Designing a minibinder against chloramphenicol phosphotransferase

The surface this binder covers on its target, a chloramphenicol phosphotransferase from Alphaproteobacteria, includes a helix, the loop that follows it, and a neighboring hydrophobic patch with charged residues nearby.

Target sequence: MGLIFLNGTTSAGKTSIARALQAQLVRPYCMTGIDDAFAMLPDRLHNNSEGFFFDRDERNLVRLNFGPVGLTCLKAHHRSVAAIARCGVDLICDEVIFTEELRRDWMEVLSGIETIFVGVHCSPEELDRREITRGDRVIGQARGQIDVVHAHMRYDIEVDSTDQSPAMLAREISVRLPASFSQATG

Starting binder, 90 residues: RSYMERMMELAIELYRDKDLPREQRIQIIANWLANYIYMYEDGDEEVERKYIKFFREEVLKDEEDFKIFLKLYRELMKRYKEKGPPFDLR

Backbone model:
Amino acid sequence: MGLIFLNGTTSAGKTSIARALQAQLVRPYCMTGIDDAFAMLPDRLHNNSEGFFFDRDERNLVRLNFGPVGLTCLKAHHRSVAAIARCGVDLICDEVIFTEELRRDWMEVLSGIETIFVGVHCSPEELDRREITRGDRVIGQARGQIDVVHAHMRYDIEVDSTDQSPAMLAREISVRLPASFSQATG
Amino acid sequence: RSYMERMMELAIELYRDKDLPREQRIQIIANWLANYIYMYEDGDEEVERKYIKFFREEVLKDEEDFKIFLKLYRELMKRYKEKGPPFDLR
């Protein structure tokens, strides 16, 4: 049983890498991610001080904030991931760690679960371009996250998505995984 | 130069990029404006002047682009006012 934890800013390519990993690994890996936590929250708590809301920092970069219900739901998501893993399900997690408190909660709940932490990096300029090109995002999210989401992380694997396809990055991650994560059970 | 101004310049550059589909190019500049209006508490006269000049010179002069812009911008602003910005962080 293994958990592959992808952490990085929005627009860094984590979802595409996760899908490519699912396709390339012999063992069936299921996928979950932070958007599942947001999906649990009632619509009225989106853009709401008790749920999740955006503001801008002094640099005019976007900051995502969590009220008490939002934070509780994020931590519930952490515990659901741990529970799924403890059932023996191989997992890929598509995650964005927004605060030190959330990082510490992840480390606590994943204690005793064999986890490979993967840092997914992308240049600031490419993140800006991807975010703008999508045309459906709050502008400044990725830039606001660069200095926060990787802070205090110890990664087992780090990749850069700036100039490489998701398929190539998934291959790079796969060859660096411990054998217990990538080989068929047996 | 402020971050929103730099992103405006990138949005305009992408609008001019003929390798991108027409609707996508227009969505990019409409989304920038929606973000500016909804998320930017204080105005920036220089940014506004630059965007207005761009819009008059390039978007308004293309009747089809202007029609698509109005449709997309209205949809974005309606969504922002009713539900706030989208929460897609993948």
């Amino acid at each position: 049983m293994g958990l592959i934890f992808l952490n990085g800013t929005t627009s860094a390519g984590k979802t595409s890498i996760a899908r490519a990993l699912q396709a390339q690994l012999v063992r069936p890996y299921c996928m979950t991610g932070i958007d599942d936590a947001f999906a649990m929250l009632p619509d009225r708590l989106h853009n709401n001080s008790e749920g999740f809301f955006f503001d801008r920092d002094e640099r005019n970069l976007v900051r995502l904030n969590f009220g008490p219900v939002g934070l509780t739901c994020l931590k519930a998501h952490h515990r659901s991931v741990a529970a799924i893993a403890r059932c023996g399900v191989d997992l890929i997690c598509d995650e964005v760690i927004f605060t030190e408190e959330l990082r510490r909660d992840w480390m606590e709940v994943l204690s005793g679960i064999e986890t490979i932490f993967v840092g997914v990096h992308c240049s600031p300029e490419e993140l800006d371009r991807r975010e703008i090109t999508r045309g459906d995002r709050v502008i400044g999210q990725a830039r606001g996250q660069i200095d926060v989401v990787h802070a205090h992380m110890r990664y087992d694997i780090e990749v850069d998505s700036t100039d490489q396809s998701p398929a190539m990055l998934a291959r790079e991650i796969s060859v660096r995984l411990p054998a217990s994560f990538s080989q068929a059970t047996g | 130069r402020s971050y929103m101004e730099r992103m405006m310049e990138l949005a305009i550059e992408l609008y001019r990029d003929k390798d991108l589909p027409r609707e996508q190019r227009i969505q990019i500049i409409a989304n920038w404006l929606a973000n500016y209006i909804y998320m930017y508490e204080d105005g920036d006269e220089e940014v506004e002047r630059k965007y207005i000049k761009f819009f008059r010179e390039e978007v308004l002069k293309d009747e089809e682009d202007f029609k698509i812009f109005l449709k997309l911008y209205r949809e974005l602003m309606k969504r922002y006012k009713e539900k706030g910005p989208p929460f897609d962080l993948r």

The binder's first two helices lie against the target's helix and loop, from D128 to G140, while its C-terminal tail reaches toward target F38, F52 and F54. All structures and binding effects here come from computation, and none has been measured. Each mutant is built on the working design, the best so far, and compared with it. Swaps always name binder residues.

1. Q: In the tail, G84 only grazes target N47, while L89 packs against target T10, F38 and F98 and makes a backbone hydrogen bond to D35. What do G84V and L89V do? A: The pair is predicted to be neutral, so the starting design stays. V84 barely reaches the target, and V89 has no steady contact. New hydrogen bonds from binder R79 and Y80 to the target's loop backbone may offset the loss.

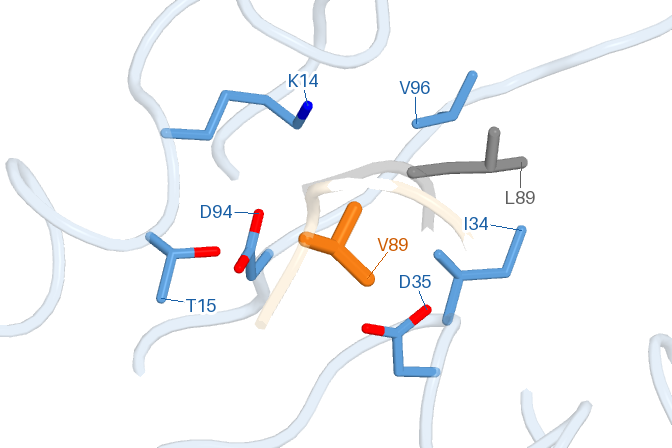
L89V near target I34, D35 and V96, with the old binder laid onto the new pose, the old side chain gray, the new one orange and target residues blue. Dashes in these pictures mark polar contacts in a single prediction; the description keeps to bonds found in a majority of the models.

2. Q: Binder F87 rests on target H46, N47, F52, F54 and L64, and D88 forms salt bridges with target R134 and R137, though it lies near the like-charged D35. How do F87Q and D88P fare? A: Predicted binding is weaker. Both new residues make backbone hydrogen bonds to target R137, and P88 packs on F38 and F52. That probably cannot repay the loss of the aromatic ring and the salt bridges.

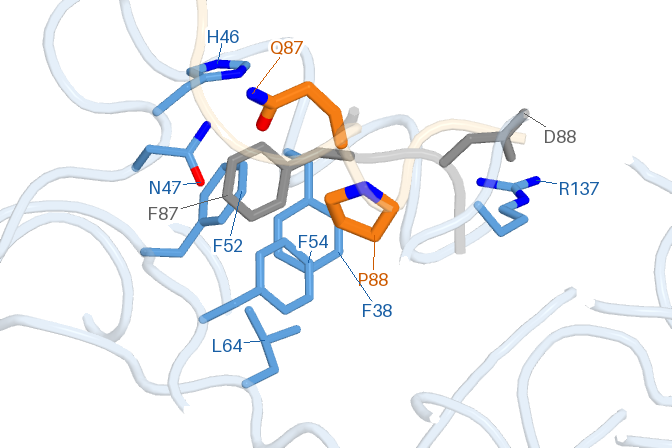
F87Q and D88P with target F38, F52, F54 and R137.

3. Q: M7, in the first helix, lies against target D128, I132 and I139, and L89 against target T10, F38 and F98. What about M7K with L89T? A: This mutant ranks higher and becomes the working design. K7 keeps methionine's packing partners and adds a salt bridge to target D128. T89 packs on target T10, I34, F38 and V96, and adds a side-chain hydrogen bond to D35. Each swap combines nonpolar contact with a polar partner for an acid, so either could explain the gain.

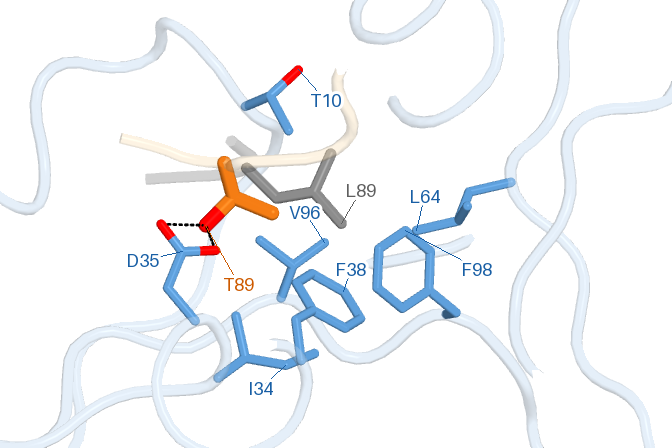
L89T among target T10, I34, D35, F38 and V96.

4. Q: F87 now contacts target F38, H46, F52, F54 and L64. The last residue, R90, touches target T15 and makes backbone hydrogen bonds to D35 and R137. What follows from F87I and R90G? A: The mutant ranks about level, and neither swap is kept. I87 reaches the same partners as the ring, while G90 retains only the bond to target D35. The patch seems to accept an aliphatic side chain, and the arginine looks dispensable.

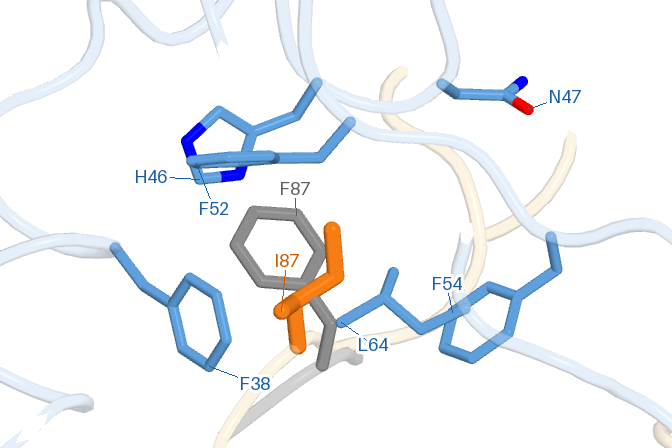
F87I beside target F38, H46, F52, F54 and L64.

5. Q: In the second helix, N31 lies on target G135 and D136 and hydrogen-bonds to the backbone of R137. Y40 packs on target R56 and N60 and bonds to the backbone of N60 and V62. What happens with N31L and Y40R? A: Predicted binding is far weaker, and the complex cannot be modelled with confidence, so there are no new contacts to read. Leucine cannot make the amide's hydrogen bond, and arginine would bring positive charge near target R56. Either might be responsible.

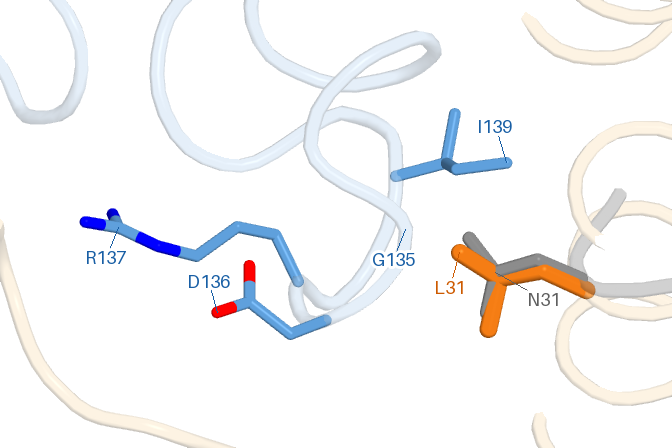
N31L with target G135, D136, R137 and I139.

6. Q: Binder P86 brushes target F54, D136 and V138, and F87 covers the hydrophobic patch. Where do P86I and F87D leave the design? A: It ranks far lower. I86 remains peripheral, and D87 hydrogen-bonds to target H46 but packs only on F54. Binder T89 also loses its packing on target T10, I34 and V96. A short, charged side chain is costly to remove from water and probably holds the tail poorly on this patch.

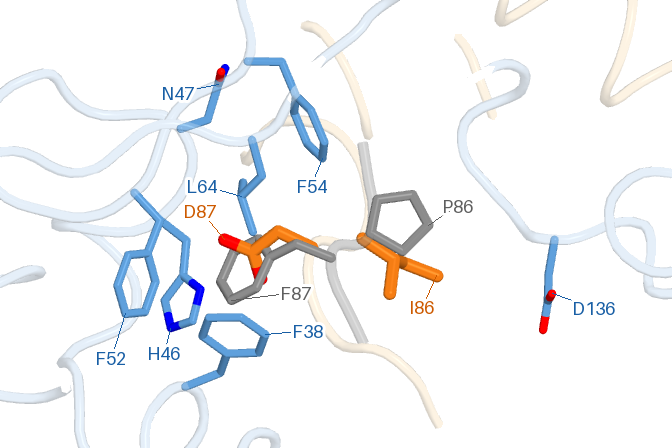
P86I and F87D near target H46, F52, F54 and D136.

7. Q: Binder Q27 touches target G135 and hydrogen-bonds to its backbone, while Y40 bonds to the backbone of target N60 and V62. What is the effect of Q27K and Y40W? A: Together they are predicted to be deleterious. K27 still touches target G135, and W40 still packs on R56 and N60, but neither keeps its hydrogen bonds. Packing alone appears to be a poor substitute at one or both sites.

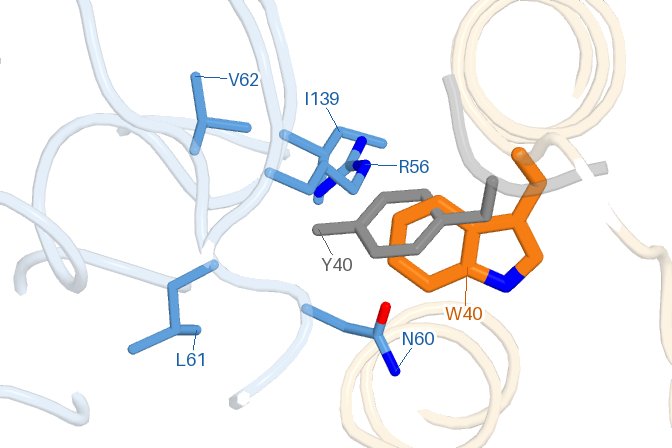
Y40W beside target R56, N60 and V62.

8. Q: Binder Y38 makes only glancing contact with target N47, and F87 sits on the patch around F52 and F54. How does Y38E with F87R compare? A: Predicted binding is much weaker. E38 finds no steady partner. R87 hydrogen-bonds to target H46 and packs on H46 and F52, but gives up F38, F54 and L64. As with aspartate, a charge seems ill suited here, although the loss of binder Y38 may also contribute.

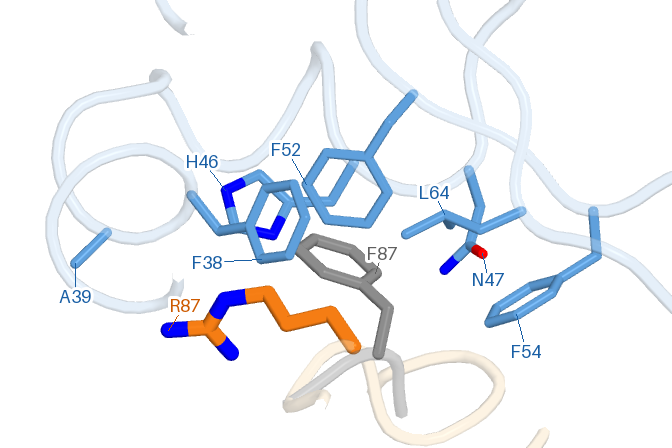
F87R with target F38, H46, F52, F54 and L64.

9. Q: L76, in the fourth helix, has no steady contact with the target, whereas F87 touches target F38, H46, F52, F54 and L64. What do L76F and F87I bring? A: The pair is predicted to be beneficial, and both swaps enter the working design. The larger F76 reaches target D136, and I87 keeps the hydrophobic partners while letting go of H46. Since F87I was part of a neutral pair in mutant 4, F76 is the likelier source of the gain, but it is not tested alone.

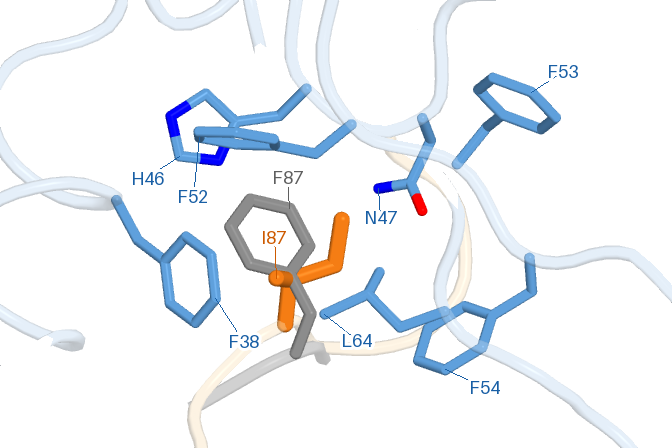
F87I against target F38, F52, F54 and L64.

10. Q: Binder N35 hydrogen-bonds to the backbone of target R137 and I139 and packs on V138 and I139. P85 rests on target F54 and V138, with a backbone bond to N47. What comes of N35W and P85T? A: The mutant ranks far lower and yields no trustworthy model of the complex. Tryptophan may be too bulky for asparagine's place against the loop, and removing proline may loosen the tail.

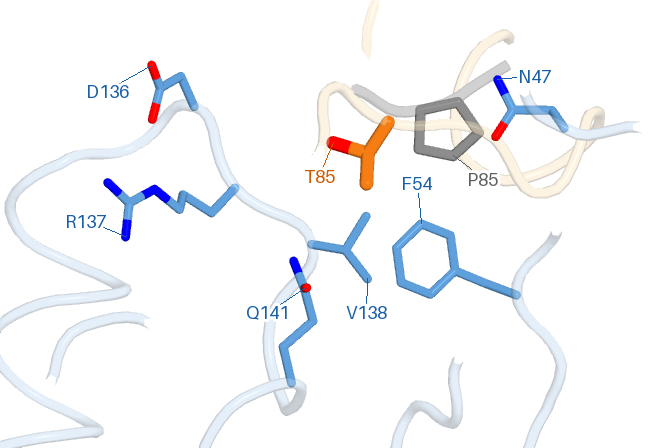
P85T near target N47, F54 and V138.

11. Q: With N35 bonded to the backbone of target R137 and I139, and R90 contacting target T15 and D35, what do N35S and R90A change? A: Predicted binding is weaker. S35 keeps its packing and the bond to target I139 but loses the one to R137. A90 holds its contacts and adds backbone bonds to target R134 and R137. The shorter reach of serine is the more plausible cause.

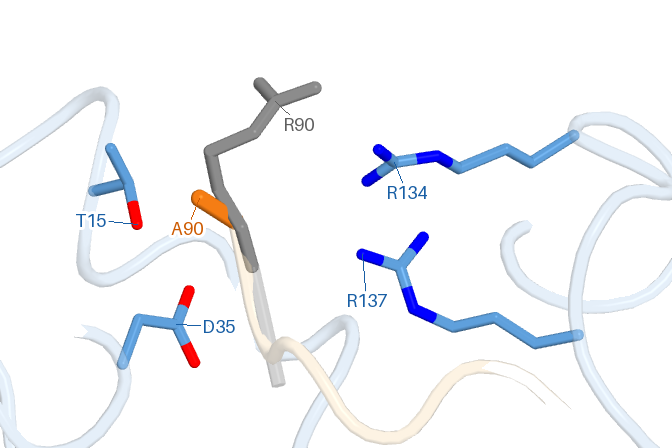
R90A with target T15, D35, R134 and R137.

12. Q: N35 bonds to the target's loop backbone, and T89 nestles among target T10, I34, F38 and V96 while bonding to D35. How do N35L and T89N perform? A: They are predicted to be strongly deleterious. L35 packs on target V138 and I139 but makes no hydrogen bonds. N89 gains a backbone bond to target T10, yet loses the packing on T10 and F38 and the side-chain bond to D35. Leucine resembles asparagine in size, which suggests that filling this space is insufficient, though the tail may share the blame.

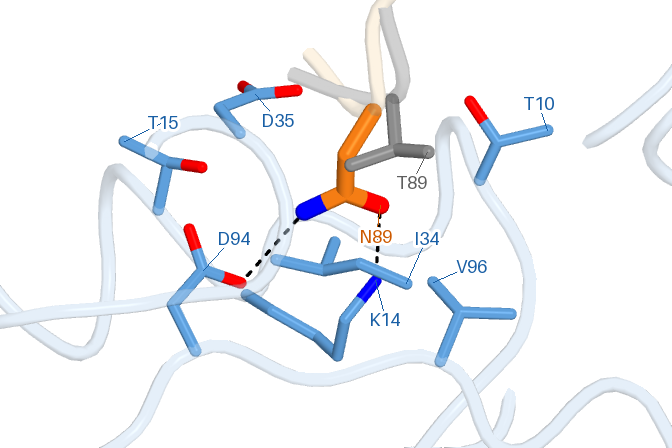
T89N among target T10, I34, D35 and V96.

13. Q: Binder M39 packs on target F54, and R90 contacts target T15 and D35. What is the result of M39L and R90H? A: This mutant ranks lower. L39 leaves target F54 for V62 and V138, while H90 adds hydrogen bonds to D35, R134 and R137. Branched leucine may fit less well than flexible methionine, but the contacts offer no clear explanation.

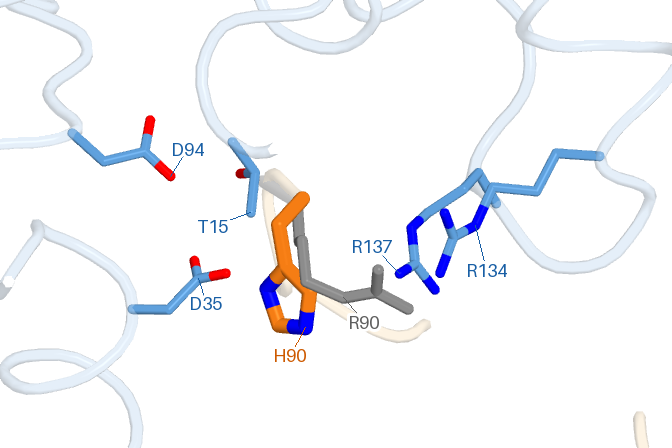
R90H beside target T15, D35, R134 and R137.

14. Q: Binder I28 lies against target I132 and T133, and G84 scarcely meets target N47. What happens with I28L and G84Q? A: Predicted binding is far weaker. Q84 gains a hydrogen bond to target N47 and packs on N47 and F54. However, L28 and binder K7 both lose target I132, and binder L20 and Q24 lose T133. The altered branching may unseat the helices, or the tail may need glycine's flexibility.

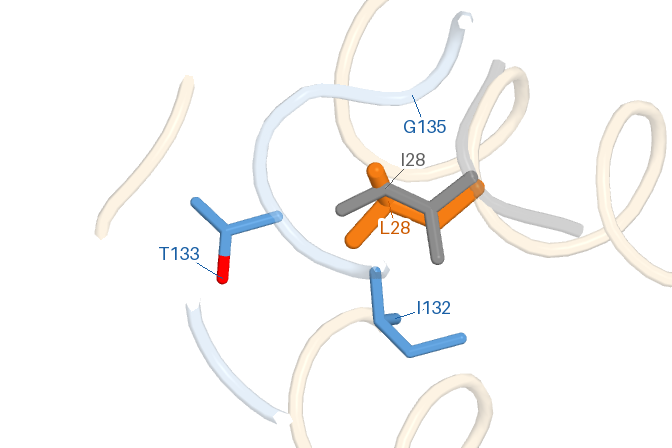
I28L with target I132, T133 and G135.

15. Q: I28 packs on target I132 and T133, and I87 on target F38, F52, F54 and L64. What do I28T and I87V do? A: The design ranks much lower. T28 keeps the same neighbors, though it offers them less nonpolar surface, and binder L20 and Q24 again lose target T133. V87 no longer reaches target F52 or L64. Each swap trims a hydrophobic contact, and both may contribute.

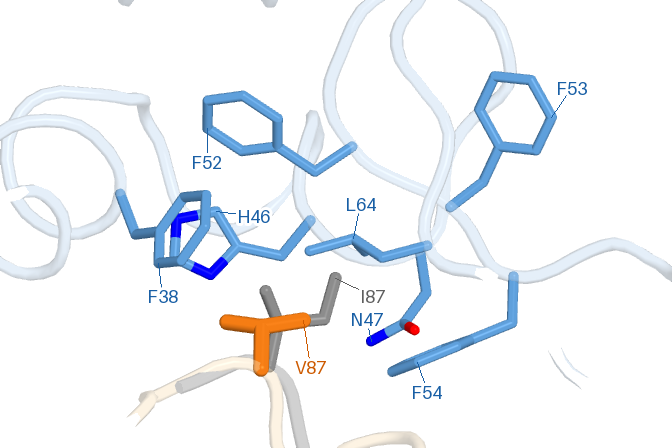
I87V near target F38, F52, F54 and L64.

16. Q: Binder Q27 hydrogen-bonds to the backbone of target G135, and N35 to that of R137 and I139. How do Q27L and N35Q fare? A: The pair is predicted to be highly deleterious and is set aside. L27 touches target G135 without bonding to it. Q35 keeps asparagine's contacts, but binder M4, L20 and N31 lose packing on target I139, T133 and D136, respectively. The longer amide may displace the helices, adding to the cost of the missing bond.

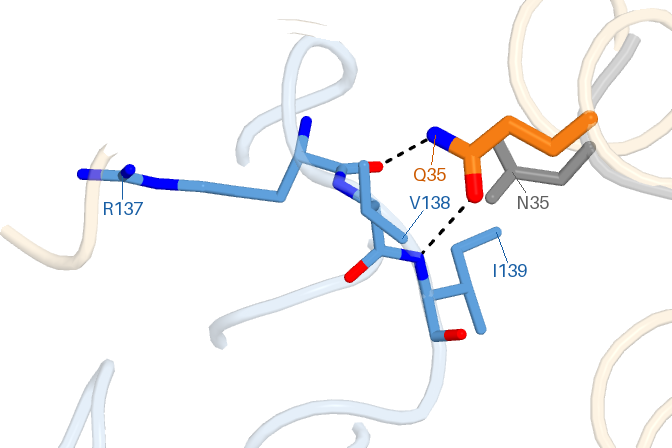
N35Q beside target R137, V138 and I139.

The best design overall is mutant 9, carrying M7K, L76F, F87I and L89T. It ranks far higher than the start, and its interface is predicted with confidence.

Final sequence: RSYMERKMELAIELYRDKDLPREQRIQIIANWLANYIYMYEDGDEEVERKYIKFFREEVLKDEEDFKIFLKLYREFMKRYKEKGPPIDTR

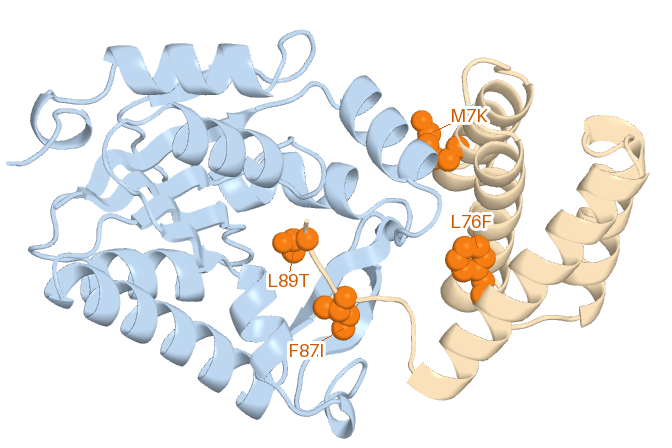
The whole final complex, with the target pale blue, the binder pale orange and the side chains that differ from the start as orange spheres.

What does this target want from a binder? Because the swaps come in pairs, the lessons for single positions are inferences. Along the target's loop, the predictions favor amides that bond to the backbone: binder Q27 for target G135, N31 for R137, and N35 for R137 and I139. Binder Y40 similarly bonds to the backbone of target N60. Against the target's helix, they favor binder I28 on I132 and T133, and K7 paired with D128. Phenylalanine at binder position 76 adds contact with target D136.

In the tail, the predictions favor isoleucine or phenylalanine at 87 to cover target F38, F52, F54 and L64, and threonine at 89 to pack while bonding to target D35. Position 90 appears more tolerant. They argue against polar, charged or smaller side chains at 87, replacing I28, changing the length or polarity of N35, and trading hydrogen bonds to the target's backbone for packing alone.